Changing a nanobody against a bacterial nitroreductase domain

A tryptophan, with its broad two-ring side chain, sits among glutamates on a helical stretch of the target, a bacterial nitroreductase domain-containing protein. That stretch and nearby loops form the site for a nanobody binder. All structures and binding effects described here are computed; none has been measured.

Target sequence: MTVEAALANRRSVRDYTDKPLAVSQISQLLWAAQGITHKEERRPAPSAGALYPLEVHLIAGNVEGIKAGAYRYDPKSHSLSLSAAGDFRGKIAADALAQEWIAEASVILAFTGVASRMTPKYGVRSDRYITQESGHAAQNVLLQAVALGLGAVPVGAFRDDGLKRTLRLGEDEAPLYLVPVGYEKR

Starting nanobody: QVQLVESGGGSVQPGGSLRLSCVVSGYTSSIRSTGWFRQVPGKGLEWVSGIRTDRGRAYYADSVKGRFTISQDNAKNTVYLQMNSLKPEDTAMYYCAARRYIRDSGSIIDYWGKGTQVTVSS

The predicted pose of the binder on its target:
């Protein structure tokens, strides 16, 4: 699929089937978000000063071959580490102002930011840059989803303290964006 | 147009039960969920529970989980909220709401009933 086709076909999708995602589709979505694309550890989305303050979490609910759980993505090894077992999609939907359609997605990618990685260099500008970077990475996921025949949409409306508890985030890590992904219900 | 009519509200003592009903009528194609919100005077609207009408999957706010049960009867186009172990803090106006998914735009449209009062007091 060309970039032009992905841009033209991208839609906000909030109604999903129960069809499970494949592990290969998850792998491509995570790679598009924060994968390593170069021997010097560049990623598909740019980062100010190459500091990469973003973390990517996968909330897996309906994926063939992956148990339901909250996972953290490691770009260097291209792997997932289990943070918590169980289906957290319902809790995420509740944290996202009771938008229950979010819990119907096969997976939810969550972008978080670690501001301390940037503040030594960029000071007060760090929050703006991190937020901009989450937009870049989320858009990459949206375009990759189109190329995979999947539907997605970014979600910015949520309670930060709820998501921090659900994702077990430390004090230095703030939630930025959610991207539910699934097969569109036609 | 979609119309929602709530019933089943009333007064009950703490620990009691009530069953709310919401009859959904009109152009109901692409309605994907029906649920309940409540409002205490002087406070904001609080989501209580919802059911995916196409799948029957139910969701609950933490404040009511284990005490309230949402269900549907598709033959009657009706959604029910069984409220058990009622507490004074459950006192509110309860509104039924339905969500329509608009495939072409990706938009979600909410339709609301007029509400039914639930009062839990000694």
């Amino acid at each position: 699929m060309t970039v032009e086709a992905a841009l033209a076909n991208r839609r906000s999708v909030r109604d999903y089937t129960d069809k499970p995602l494949a592990v290969s589709q998850i792998s491509q979505l995570l790679w598009a978000a924060q994968g390593i694309t170069h021997k010097e550890e560049r990623r598909p989305a740019p980062s100010a000063g190459a500091l990469y303050p973003l973390e990517v979490h996968l909330i897996a609910g309906n994926v063939e071959g992956i148990k339901a759980g909250a996972y953290r993505y490691d770009p260097k090894s291209h792997s997932l580490s289990l943070s918590a077992a169980g289906d957290f999609r319902g809790k995420i939907a509740a944290d996202a102002l009771a938008q229950e359609w979010i819990a119907e997605a096969s997976v939810i990618l969550a972008f978080t930011g670690v501001a301390s990685r940037m503040t030594p260099k960029y000071g007060v500008r760090s929050d703006r840059y991190i937020t901009q970077e989450s937009g870049h990475a989320a858009q990459n996921v949206l375009l990759q989803a189109v190329a995979l025949g999947l539907g997605a949409v970014p979600v910015g409306a949520f309670r930060d303290d709820g998501l921090k508890r659900t994702l077990r985030l430390g004090e230095d890590e703030a939630p930025l964006y959610l991207v539910p992904v699934g097969y569109e219900k036609r | 147009q979609v119309q929602l009519v709530e019933s089943g509200g009333g007064s009950v003592q703490p620990g009691g039960s009530l069953r709310l009903s919401c009859v959904v009528s009109g152009y109901t194609s692409s309605i994907r969920s029906t649920g309940w919100f409540r409002q205490v005077p002087g406070k904001g609207l609080e989501w209580v529970s919802g059911i995916r009408t196409d799948r029957g999957r139910a969701y609950y706010a933490d404040s009511v989980k284990g005490r309230f049960t949402i269900s549907q009867d598709n033959a009657k186009n009706t959604v029910y909220l069984q409220m058990n172990s009622l507490k004074p803090e459950d006192t509110a106006m309860y509104y039924c709401a339905a969500r329509r998914y608009i495939r072409d735009s990706g938009s979600i449209i909410d339709y609301w009933g007029k509400g039914t009062q639930v009062t839990v007091s000694s």

Numbering runs sequentially along each chain and follows no antibody scheme. Every change is made to the binder, and every design is compared with the baseline, the best design up to that point. CDR1, CDR2 and CDR3 are the nanobody's binding loops.

Problem: What's the likely effect of R99->L?

Solution: Likely a large loss in binding. R99, in CDR3, forms a salt bridge with the target's E100. Leucine has no charge to offer that carboxylate, which may be why the variant finds no reliable placement on the target. The starting design remains the baseline.

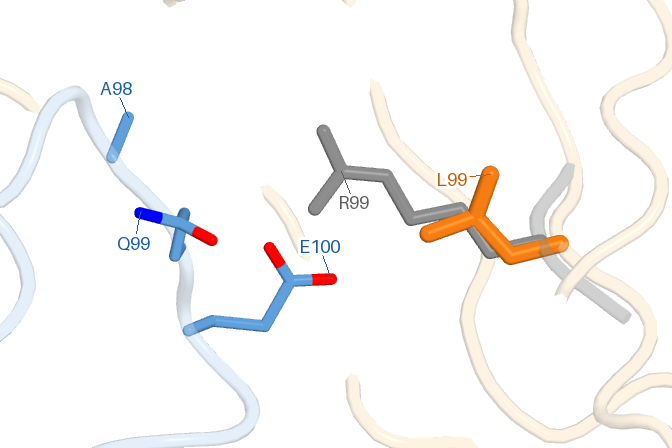
R99->L laid onto the earlier pose beside target A98, Q99 and E100, with the old side chain gray, the new one orange and target residues blue. Each close-up shows one of several predicted models, with close polar atoms joined by dashes; only those that persist from model to model count as bonds in the text.

Problem: Is predicted binding worse or better with D54->N?

Solution: Much worse. D54, in CDR2, pairs with the target's K185. Asparagine has nearly the same shape but is neutral, and the modelled complex becomes uncertain. The negative charge itself seems to matter, and D54 stays.

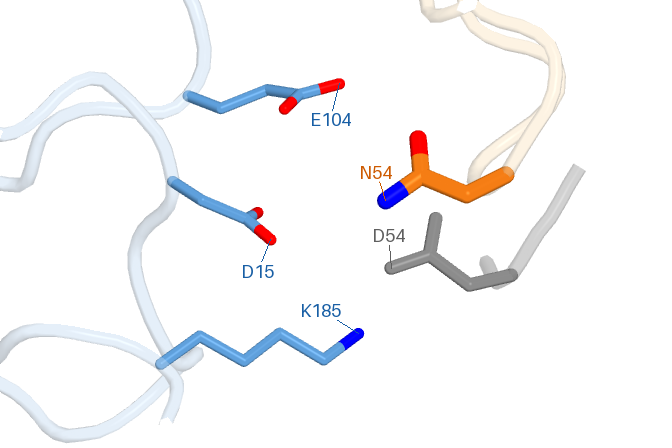
D54->N with target D15, E104 and K185.

Problem: True or false: relative to the baseline, R32->K is expected to favor binding.

Solution: False; it is predicted to disfavor binding strongly. R32, in CDR1, rests against the target's D15 and forms a salt bridge with it, while lying near the like-charged K185. Lysine keeps the charge, yet yields no dependable pose. Arginine's flat, branched tip may suit D15 better, so R32 is retained.

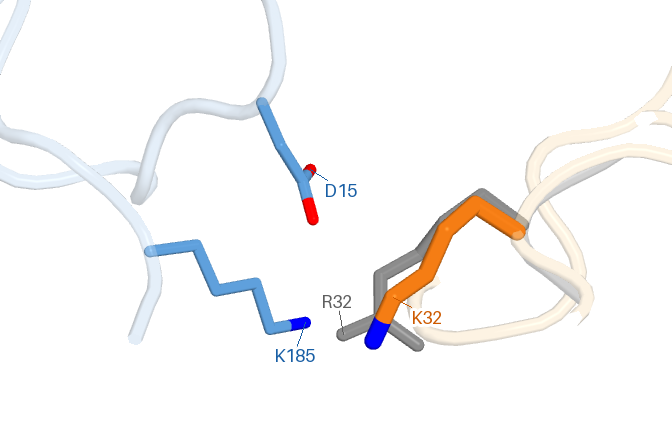
R32->K with target D15 and K185.

Problem: Compared with the baseline, does the I108->Y version have improved predicted binding?

Solution: Yes, greatly improved. I108, in CDR3, lies against the target's R14 and W101. Tyrosine keeps that packing and adds a hydrogen bond to the backbone of R14. The binder's Y101 also gains a bond to that backbone, while its R103 stops packing against target R186. An aromatic ring plausibly suits the flat faces of arginine and tryptophan. This design becomes the baseline.

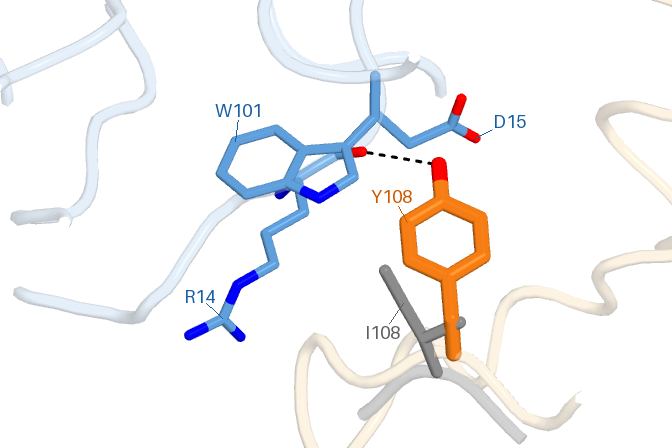
I108->Y with target R14, D15 and W101.

Problem: Could you check whether S30->G is predicted to give the target a stronger partner?

Solution: No, a roughly equivalent one. Neither serine nor glycine at this CDR1 position keeps in touch with the target. Elsewhere, the binder's R57 loses its salt bridge to target D18, apparently at little cost. The change is not carried forward.

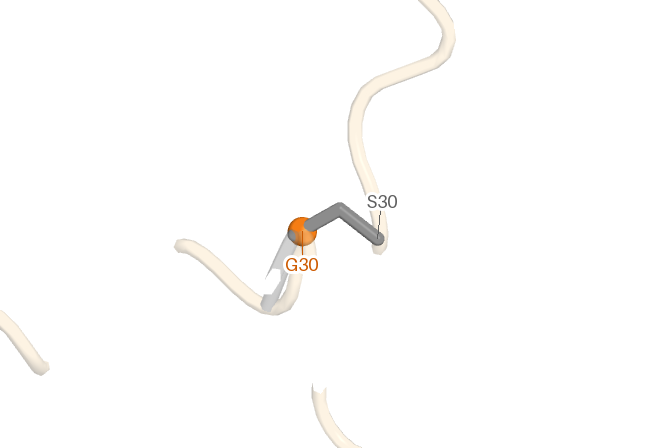
S30->G, with no target residue near enough to draw.

Problem: What's the likely effect of Y101->R?

Solution: Likely a steep drop in binding. The binder's Y101, in CDR3, lies against target R14 and D15 and hydrogen-bonds to the R14 backbone. Arginine could in principle pair with D15, but it removes the ring and brings positive charge near R14. No trustworthy pose emerges, and the baseline holds.

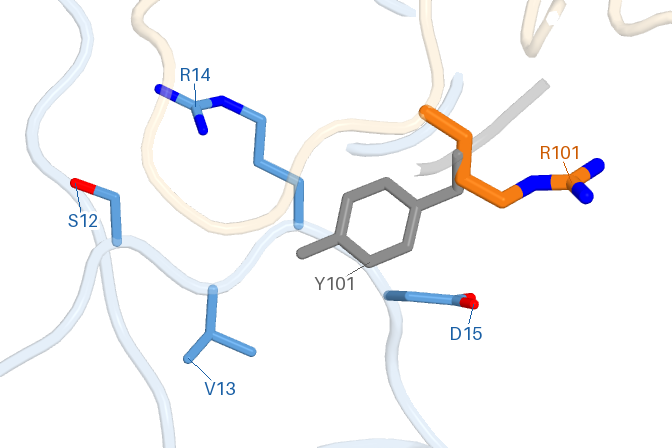
Y101->R with target S12, V13, R14 and D15.

Problem: Is binding expected to be worse or better with Y101->K?

Solution: Far worse. The model again cannot place the binder reliably. A flexible lysine probably cannot reproduce the way tyrosine both covers target R14 and D15 and bonds to the backbone. Y101 stays.

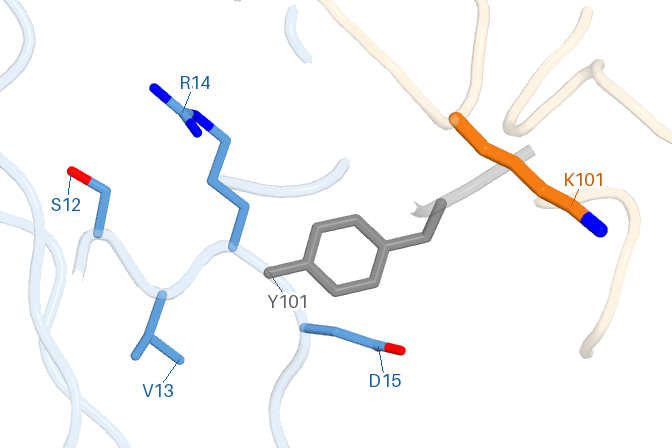
Y101->K with target S12, V13, R14 and D15.

Problem: True or false: D54->M is predicted to favor binding over the baseline.

Solution: False; predicted binding falls sharply. Methionine could lie along the carbon chain of target K185, but cannot replace the salt bridge to its tip. As with asparagine, the pose is left in doubt, and the change is dropped.

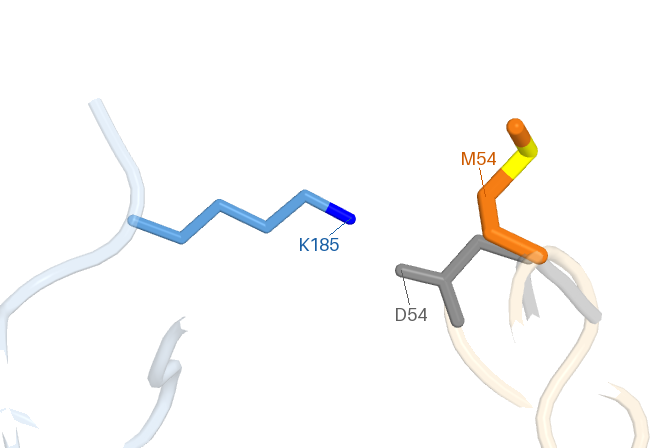
D54->M laid onto the earlier pose beside target K185.

Problem: Against the baseline, has computed binding improved in the D54->R version?

Solution: No, it has declined greatly, with no convincing complex. Arginine puts a positive charge where aspartate pairs with the target's K185. Repulsion is possible, but neutral replacements also fare badly, so losing the acid may be explanation enough. The baseline is unchanged.

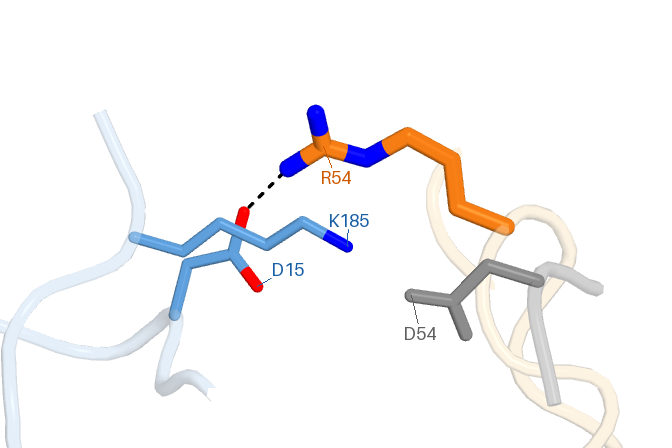
D54->R with target D15 and K185.

Problem: Could you check whether R57->N makes a stronger predicted partner than the baseline?

Solution: No, a much weaker one. R57, in CDR2, forms salt bridges with target D18 and E104 and presses against the latter. Asparagine manages only a hydrogen bond to target E104, and the binder's R55 loses its own bridge to D18. This acidic patch appears to prefer a long, positive side chain at 57, and arginine is kept.

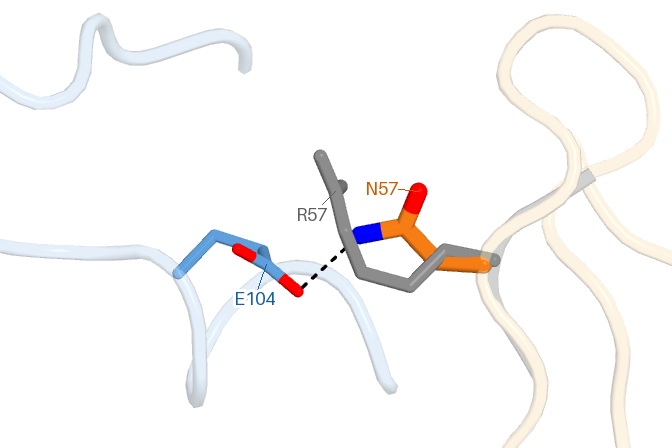
R57->N beside target E104, with the old binder laid onto the new pose.

Problem: What's the likely effect of Y59->N?

Solution: Likely a major loss in binding. Y59, in CDR2, spreads across the target's helical residues G90, E100 and A103 and hydrogen-bonds to target E104. Asparagine can form hydrogen bonds too, but is probably too small to span this surface. Its complex is poorly defined, and Y59 remains.

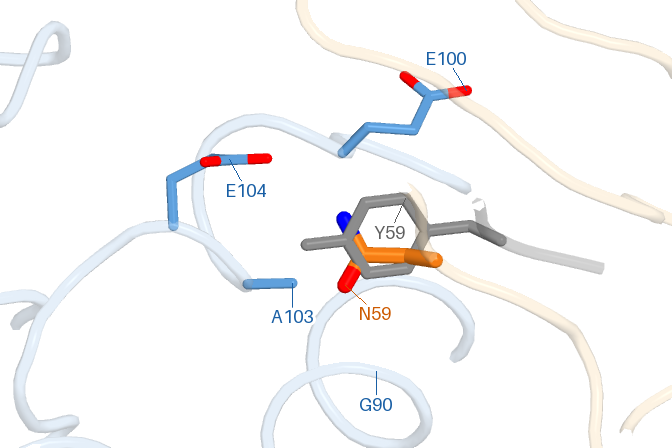
Y59->N with target G90, E100, A103 and E104.

Problem: Is modelled binding worse or better with R32->T?

Solution: Worse. Threonine only grazes target D15, giving up arginine's salt bridge and close packing, and the binder's R99 loses a hydrogen bond to the backbone of target A98. Both replacements at 32 suggest a preference for arginine, though the contacts do not explain why threonine's setback looks milder than lysine's. The baseline stands.

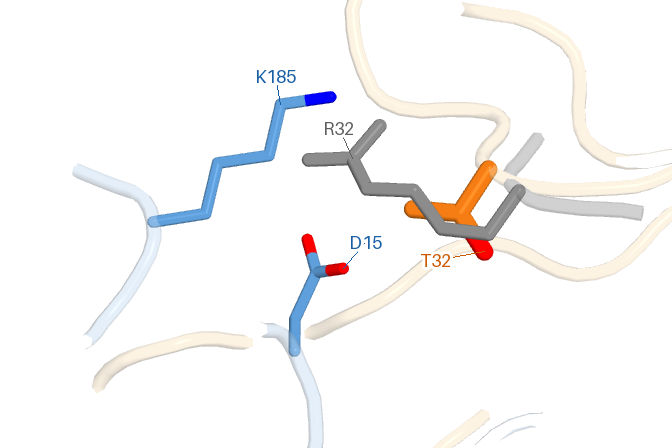
R32->T with target D15 and K185.

Problem: True or false: D54->Y together with S107->G is expected to favor binding.

Solution: False; the pair is predicted to disfavor it heavily, and no credible pose results. Tyrosine removes the acid that pairs with target K185, while glycine replaces a CDR3 serine that only brushes target R14. The other results at 54 make the lost acid a reasonable suspect, but this design cannot separate the changes. Neither is kept.

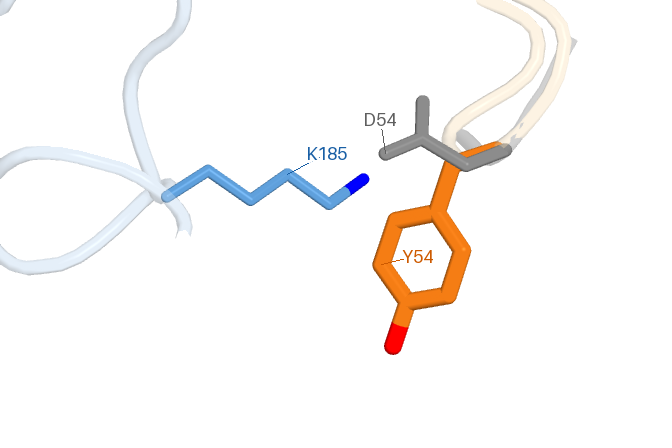
D54->Y laid onto the earlier pose beside target K185.

Problem: Compared with the baseline, does the R55->L version show improved predicted binding?

Solution: No, it shows a large decline. R55, in CDR2, forms salt bridges with target D18 and E104, lies against D18 and hydrogen-bonds to the backbone of target Y16. Leucine merely leans on target E104, and the binder's framework residue W47 loses its packing and hydrogen bond with target E100. A greasy side chain may sit poorly in such polar surroundings. The change is set aside.

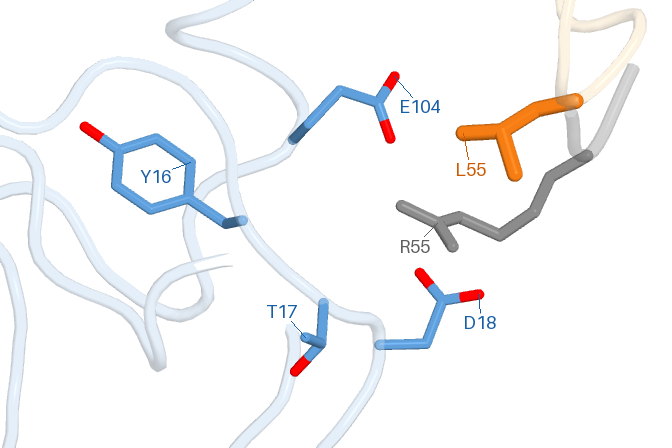
R55->L with target Y16, T17, D18 and E104.

Problem: Could you check whether G50->N is expected to give the target a stronger partner?

Solution: Yes, a stronger one. G50, in CDR2, hydrogen-bonds to target E100 through its backbone; asparagine instead packs against that glutamate. The binder's R52 gains packing and a salt bridge with E100, and its R55 settles against target T17, although W47 gives up its contacts with E100. The benefit may come from this rearrangement around the acid. N50 joins Y108 in the new baseline.

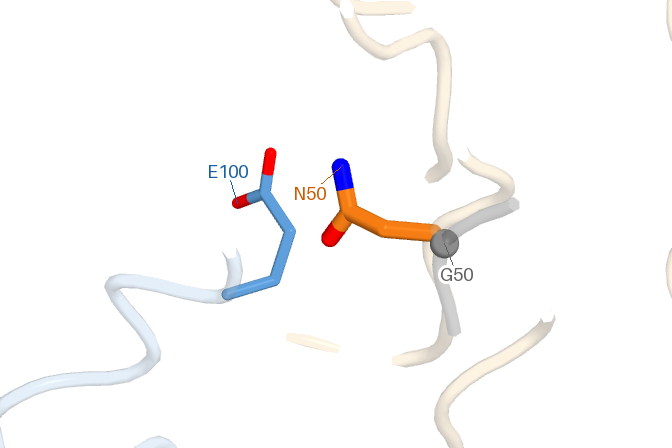
G50->N with target E100.

Problem: What's the likely effect of Y108->D?

Solution: Likely a severe loss in binding. Aspartate might seem a natural partner for target R14, but it discards the ring that lies against R14 and W101, and the binder's placement becomes unreliable. With tyrosine ahead of isoleucine and aspartate far behind tyrosine, this position seems to need bulk more than charge. Y108 stays.

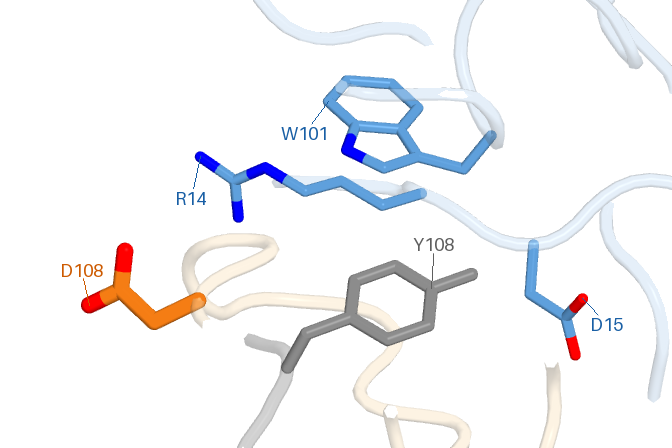
Y108->D laid onto the earlier pose beside target R14, D15 and W101.

Problem: Is predicted binding worse or better with R55->S and D104->E together?

Solution: Better. In the baseline, the binder's R55 hydrogen-bonds to the backbone of target Y16 and T17, lies against T17 and D18, and forms a salt bridge with target E104. Serine keeps only a faint touch on that glutamate. The binder's own position 104, in CDR3, has no lasting target contact as either acid. Elsewhere, binder R32 no longer sits close to the like-charged target K185.

That relief might help, but the contacts do not clearly explain the gain, and neither change can be credited alone. Arginine at 55 is evidently dispensable in this setting; a small polar residue may be tolerated where leucine, on an earlier baseline, is not. Both changes enter the baseline.

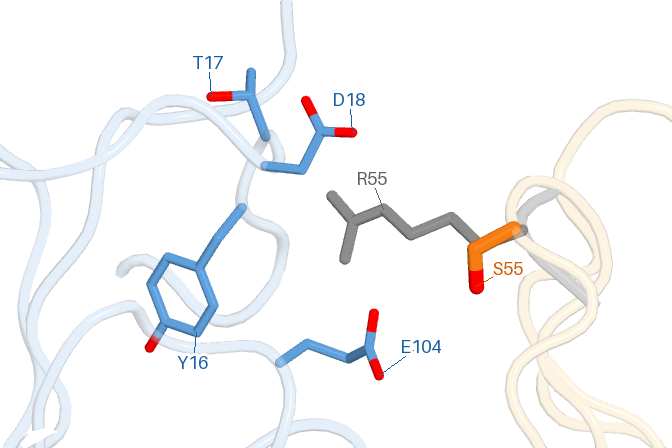
R55->S with target Y16, T17, D18 and E104.

Problem: True or false: relative to the baseline, Y101->H is predicted to favor binding.

Solution: False; it is expected to weaken binding greatly, and leaves the pose unresolved. Histidine keeps a ring, but a smaller one that may not both cover target R14 and D15 and reach the R14 backbone. Like arginine and lysine, it is a poor substitute for tyrosine, and the baseline is retained.

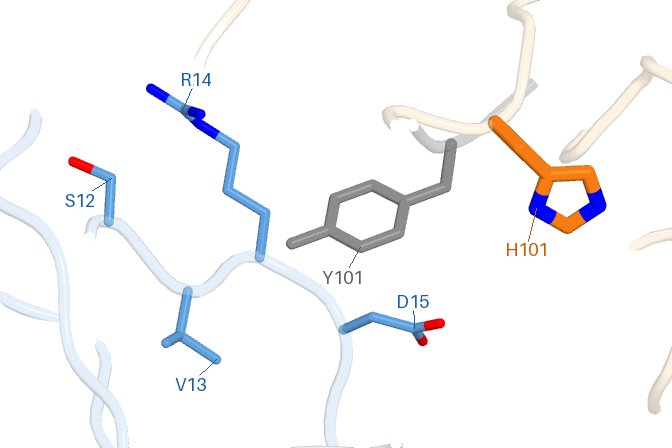
Y101->H with target S12, V13, R14 and D15.

The best design overall carries G50->N, R55->S, D104->E and I108->Y. It is predicted to bind far better than the start, with a well-defined modelled interface.

Final nanobody: QVQLVESGGGSVQPGGSLRLSCVVSGYTSSIRSTGWFRQVPGKGLEWVSNIRTDSGRAYYADSVKGRFTISQDNAKNTVYLQMNSLKPEDTAMYYCAARRYIRESGSYIDYWGKGTQVTVSS

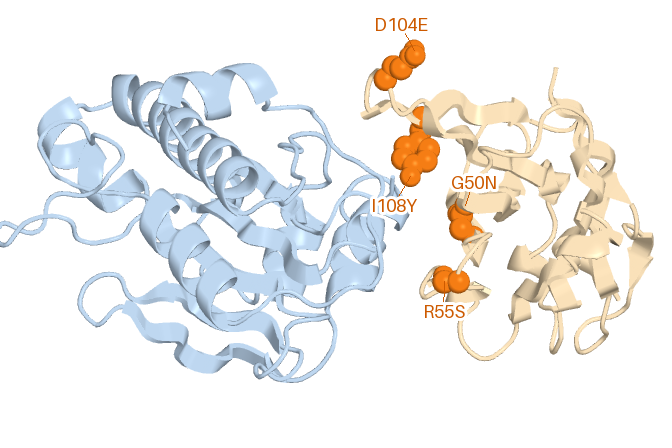
The whole final complex, with the target pale blue, the binder pale orange and side chains that differ from the start as orange spheres.

What does this target want? Around its R14, D15 and W101, the predictions favor tyrosines at binder positions 101 and 108, which combine broad packing with hydrogen bonds to the R14 backbone. Across its helical surface, they favor another tyrosine at binder 59, and asparagine over glycine at binder 50, beside target E100.

The predictions also favor matched charges: binder R32 with target D15, binder R57 with target E104, binder R99 with target E100, and binder D54 with target K185. Binder R52 bridges to target D15 and E100, though no design tests its replacement. Binder 30 accepts serine or glycine, and serine at 55 is supported only alongside the binder's D104->E.

The predictions argue against removing the acid at binder 54, replacing the arginines at 32, 57 or 99, putting leucine at 55, or trading the interface tyrosines for smaller or charged residues. Even close substitutes, such as lysine for R32 or asparagine for D54, fare poorly in these models.